# Reshaping a nanobody against a DUF6809 family protein

The target was a bacterial DUF6809 family protein: MYDYMQALQEKFFSDDIYAKQRQEIETIRCKLSHTLDKQQRKLLLQLVDAESQLRDDMALDSFIAGFRLACGIGSELGRSNWYS

The starting nanobody, numbered sequentially along its chain, was: QVQLVESGGGLVQAGDSLRLSCAASGRTDSIRIMAWFRQAPGKEREFVAAIQVTIETTYYADSVRGRFTISKDNAKNTVNLRMNSLKSEDTAIYYCAAAIRGKSYGPGNPGAYAYWGQGTQVTVSS

All structures and binding effects were computed, not measured, and may be mistaken.

## 1. R32N+R101T

The first round replaced two binder arginines. R32 in CDR1 had formed a salt bridge with target D56. R101 in CDR3 had bridged to target D49 and rested against E26 and L45, near the like charge of R29.

Predicted affinity fell sharply, and no reliable pose emerged. Losing both salt bridges to this acidic surface was the likely cause.

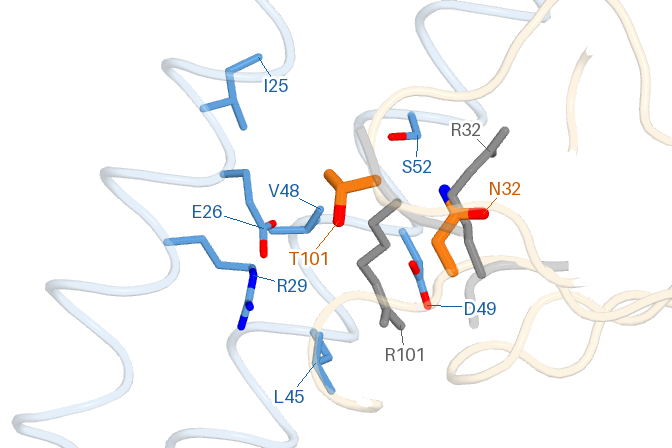
R32N+R101T near target E26, R29, L45 and D49, with old side chains gray, new ones orange and target residues blue. The close-ups each come from a single predicted structure, whose polar contacts are dashed; some don't hold up in repeat predictions, and the text doesn't count them.

## 2. G102R+A114S

Next came two CDR3 positions: G102 had grazed target R22, while A114 had no steady contact.

This pair ranked far below the starting design and found no convincing placement. Perhaps a bulky cation beside target R22 was unwelcome, though neither replacement was tested alone.

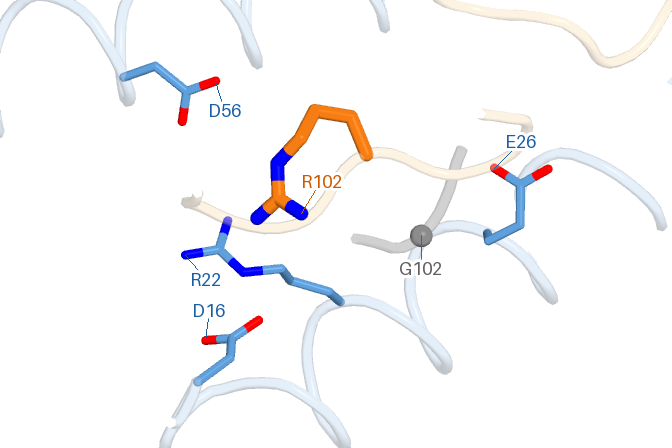
G102R overlaid on the earlier pose, near target R22 and E26.

## 3. R32K+I55T

Here lysine replaced the arginine that paired with target D56. In CDR2, threonine replaced I55, which had leaned on target A50 and Q53.

The pair was predicted to impair binding severely, leaving the pose uncertain. Lysine kept the charge, so its shorter reach or threonine's smaller nonpolar surface may have mattered.

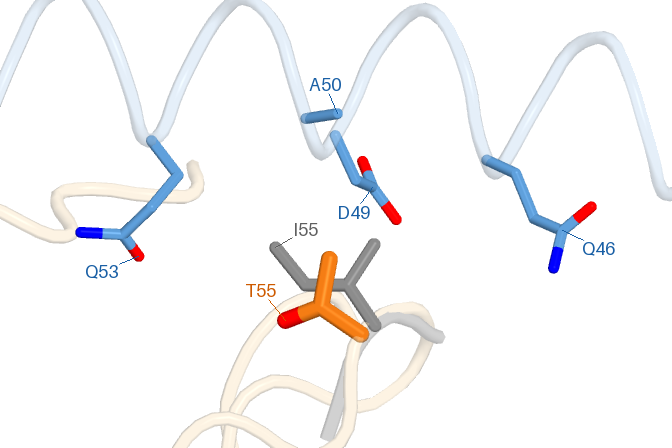
I55T overlaid on the earlier pose, near target A50 and Q53.

## 4. R101K+S104R

This round altered R101, the partner of target D49, and nearby S104, which had hydrogen-bonded to target R22 and D56.

The variant underperformed badly in silico. Without a dependable pose, contacts could not reveal which replacement was responsible.

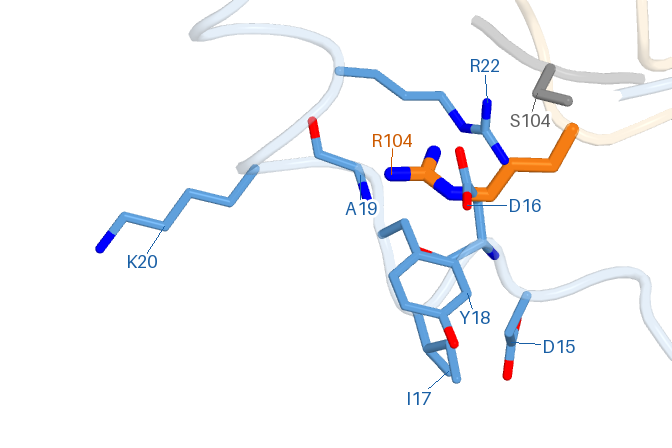
S104R overlaid on the earlier pose, near target D15, D16 and R22.

## 5. G102S+N109G

What about removing one CDR3 glycine and adding another? G102 had brushed target R22, and N109 had rested on target E10.

Predicted affinity dropped steeply, with no clear binding mode. Glycine permits unusual backbone angles, so moving it might have reshaped the loop.

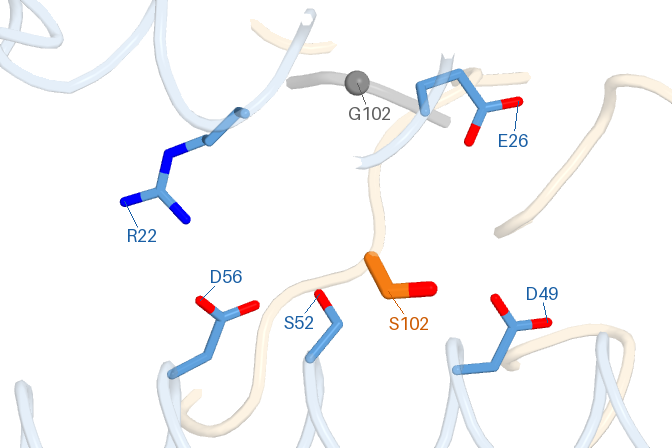
G102S overlaid on the earlier pose, near target R22 and E26.

## 6. S104D+Y105N

Two neighbors changed together: S104, hydrogen-bonded to target R22 and D56, and Y105, which had just reached target S14.

The design ranked much lower and could not be placed reliably. One plausible cause was repulsion between the new aspartate and target D16 or D56.

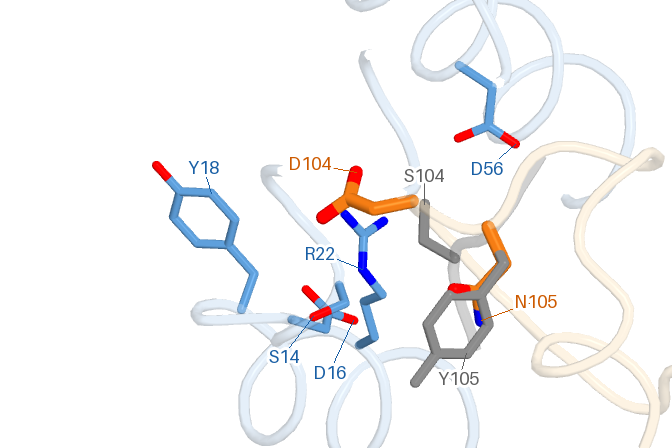
S104D+Y105N overlaid on the earlier pose, near target D16, R22 and D56.

## 7. I55L+N109Y

Now I55, lying against target A50 and Q53, became leucine, and N109, against target E10, became tyrosine.

Predicted affinity was essentially unchanged, so the starting design remained the running best. L55 rested on target D49 and A50, Y109 kept the E10 contact, and binder Q52 moved its hydrogen bond from target D49 to Q53. Comparable contacts had apparently been exchanged.

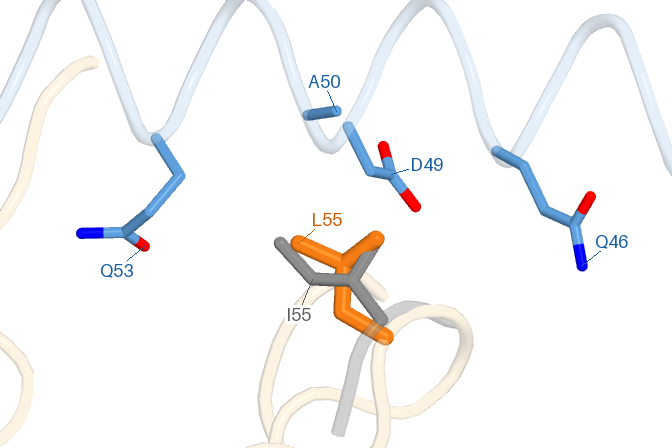
I55L beside target D49, A50 and Q53.

## 8. R101P+G108V

Proline replaced R101, salt-bridged to target D49, and valine replaced G108, a CDR3 residue without a steady partner.

These replacements were expected to hurt greatly, and the pose was unresolved. Proline removed the charge and restricted the backbone, either of which could have been costly.

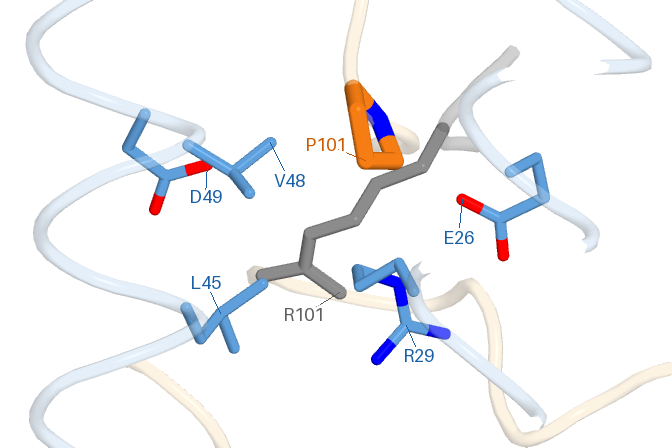
R101P beside target E26, L45 and D49.

## 9. S104R+G108K

This round put positive charges at S104, the partner of target R22 and D56, and at the unengaged G108.

The variant outperformed the starting design in silico and became the running best. R104 hydrogen-bonded to the backbone of target F13 and lay against F13, D16 and R22, while K108 formed a salt bridge with target D3. Long cations seemed to suit these acidic surroundings. In hindsight, that cast suspicion on R101K in round 4.

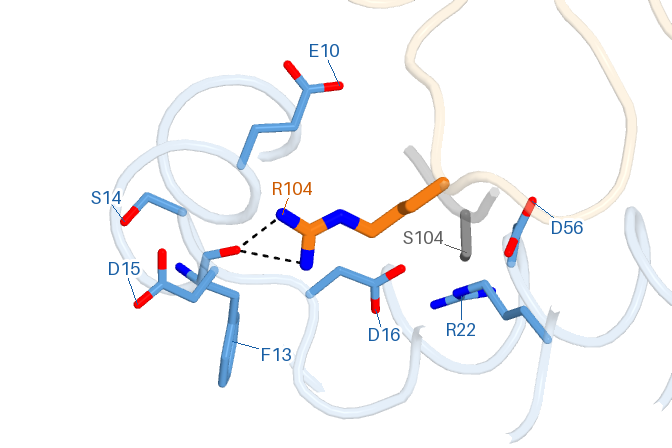
S104R beside target F13, D16 and R22.

## 10. D29N+G102D

Both positions had made only glancing contacts: binder D29 in CDR1 with target R29 and L45, and G102 with target R22, Q23 and E26.

The pair ranked lower than the running best. N29 had no steady partner and D102 only skimmed target R22 and Q23, although binder Y105 and N109 settled against target E10. An acid near target E26 may have been unfavorable, as may losing one near target R29.

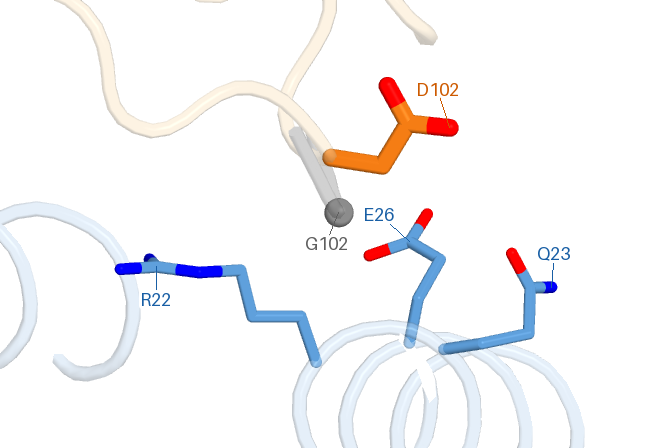
G102D beside target R22, Q23 and E26.

## 11. R101K+N109R

Lysine again replaced R101, which had engaged target D49 and L45. Arginine replaced N109, by then only brushing target E10.

Predicted affinity fell a long way, and no trustworthy pose remained. Charge alone seemed insufficient at position 101, though N109R could have contributed.

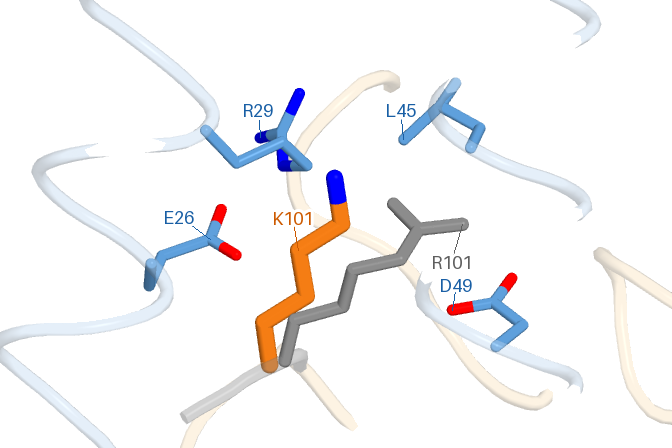
R101K overlaid on the earlier pose, near target L45 and D49.

## 12. G102Q+G106S

Two CDR3 glycines acquired polar side chains. G102 had lightly touched target R22, Q23 and E26, and G106 had grazed target E10.

Predicted affinity rose, and both replacements were carried forward. Q102 hydrogen-bonded to target Q23, and S106 to target E10. The backbone of binder D29 also bonded to target R29, although R101 lost its packing against target L45. Neutral polar groups probably turned loose proximity into useful contacts.

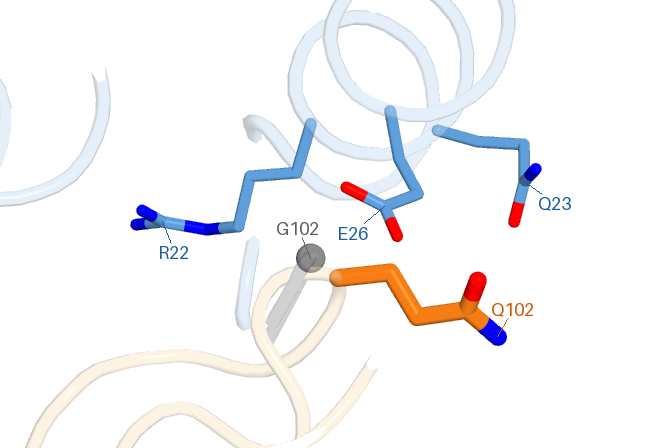
G102Q beside target R22, Q23 and E26.

## 13. R101K+R104M

Here both CDR3 arginines changed. R101 had bridged to target D49, and R104 had bonded to the backbone of target F13 and S14.

The result ranked far lower. The pose shifted, K101 merely grazed target E26, M104 barely reached target D15, and binder R32 traded target D56 for E26. The arginines had probably held the nanobody in register, using branched hydrogen-bonding tips that neither substitute offered.

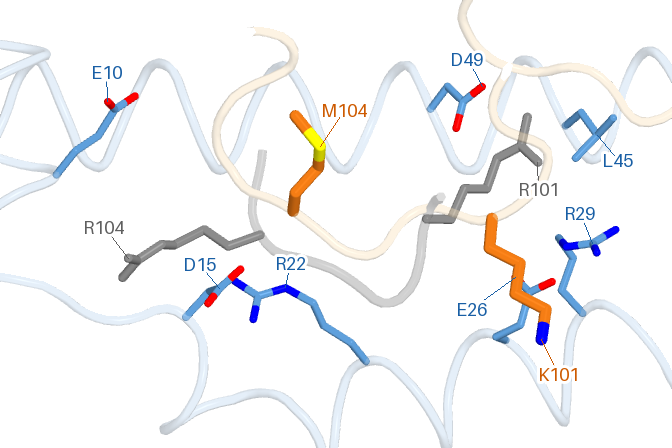
R101K+R104M with target D15, R22, E26 and D49.

## 14. I33Y+Y105N

One tyrosine came and another went. I33 in CDR1 had no steady contact, whereas Y105 had hydrogen-bonded to target Q53 and rested on D56.

The pair was predicted to improve binding and joined the running best. Y33 now bonded to target Q53, while N105 scarcely touched D56. Binder Q52 switched from target Q53 to D49, and N109 gained a hydrogen bond to target E10. The benefit may have come from this reorganized network.

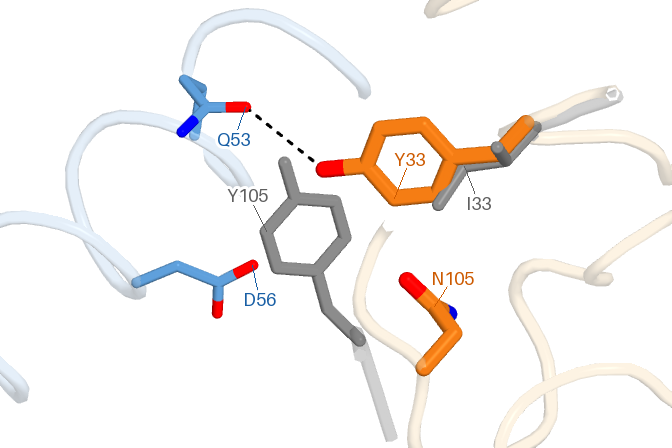
I33Y+Y105N beside target Q53 and D56.

## 15. T54I+K108Y

T54 in CDR2 had nestled against target L45, Q46 and D49, hydrogen-bonding to the last. K108 had paired with target D3.

Replacing them was expected to hurt severely, and no credible pose was found. Isoleucine lacked the hydroxyl and tyrosine the charge, so either loss might explain it.

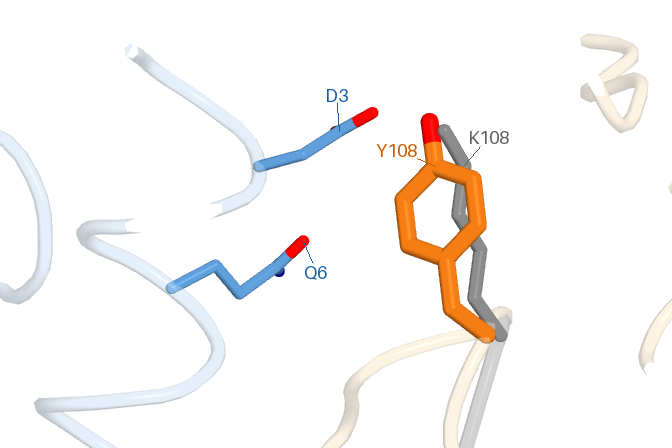
K108Y overlaid on the earlier pose, near target D3 and Q6.

## 16. S30N+Y33E

Back in CDR1, S30 had skimmed target E26 and R29, and Y33 had bonded to target Q53.

This variant underperformed the running best in silico. N30 settled against target E26, but E33 had no steady partner, and binder R32 lost its contacts with target S52, Q53 and D56. The new acid may have diverted its neighboring arginine.

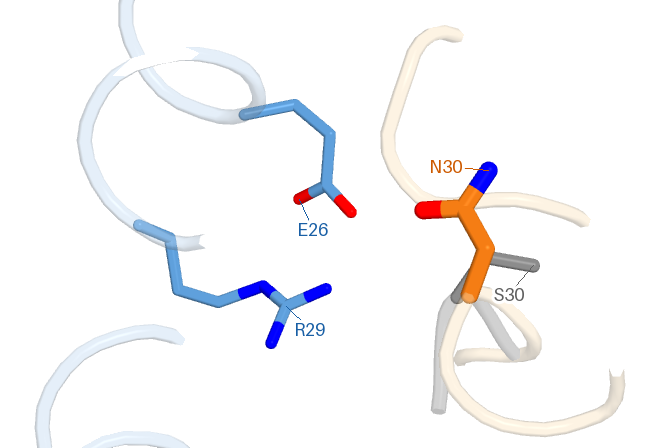
S30N beside target E26 and R29.

## 17. I55D+R104G

I55 had rested on target D49 and A50, while R104 had hydrogen-bonded along the backbone of target F13, S14 and D15.

Predicted affinity plunged, and the pose became uncertain. Glycine offered no side chain to reach that loop, and aspartate probably repelled target D49.

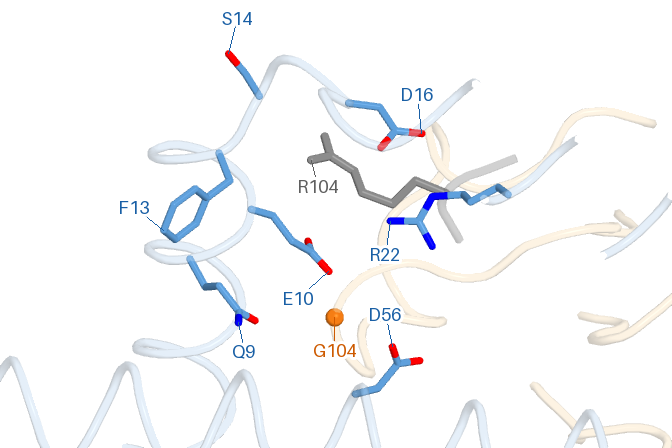
R104G overlaid on the earlier pose, near target F13, S14 and D16.

## 18. S30A+R104N

Alanine replaced S30, at the fringe of target E26 and R29. Asparagine replaced R104, which had held the target backbone from F13 to D15.

The design ranked lower and was set aside. A30 stayed peripheral. N104 bonded to target R22 but lost the backbone bonds, presumably for lack of reach, and binder R32 let go of target S52 and Q53.

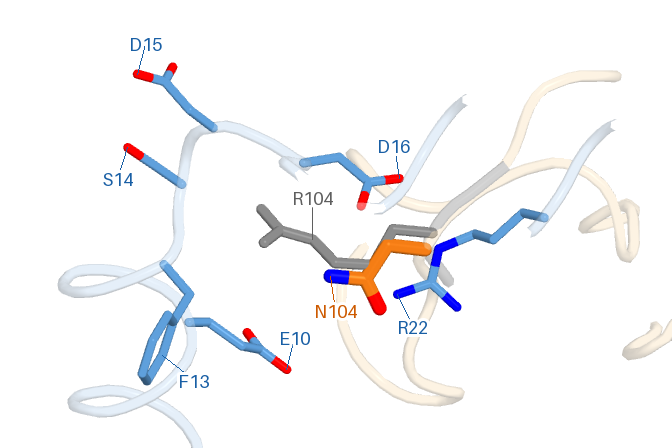
R104N beside target F13, S14, D15, D16 and R22.

## What the predictions favored

The overall best came from round 14 and carried I33Y+G102Q+S104R+Y105N+G106S+G108K. It ranked far above the start, with a confidently modelled interface.

Its sequence was: QVQLVESGGGLVQAGDSLRLSCAASGRTDSIRYMAWFRQAPGKEREFVAAIQVTIETTYYADSVRGRFTISKDNAKNTVNLRMNSLKSEDTAIYYCAAAIRQKRNSPKNPGAYAYWGQGTQVTVSS

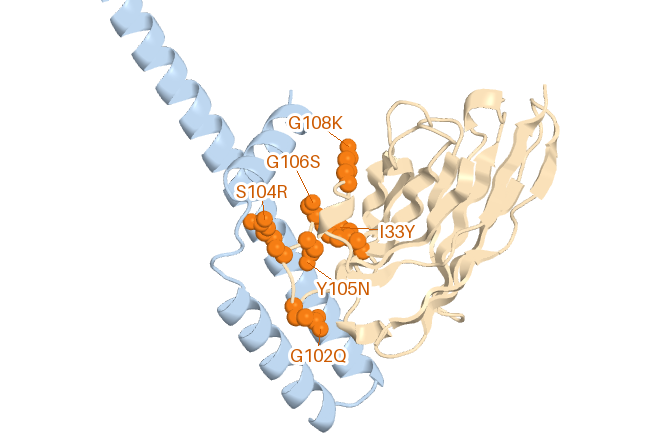
The final complex, with the target pale blue, the binder pale orange and side chains differing from the start as orange spheres.

So what did this target want? Replacements always came in pairs, so individual roles remained inferences. The predictions favored long positive side chains on the binder: R32 at target D56, R101 at D49, K108 at D3, and R104 along the F13 to D15 backbone.

Around these, they favored neutral hydrogen-bonding groups: binder Q52 and T54 at target D49, Y33 at Q53, and S106 and N109 at E10. Glutamine suited position 102, beside target Q23 and E26, and isoleucine or leucine suited position 55, against target A50.

They disfavored designs that replaced any of those three arginines, even with lysine at 32 or 101, that removed the polar groups at 54 and 108 together, or that put acids at binder positions 33, 55, 102 or 104.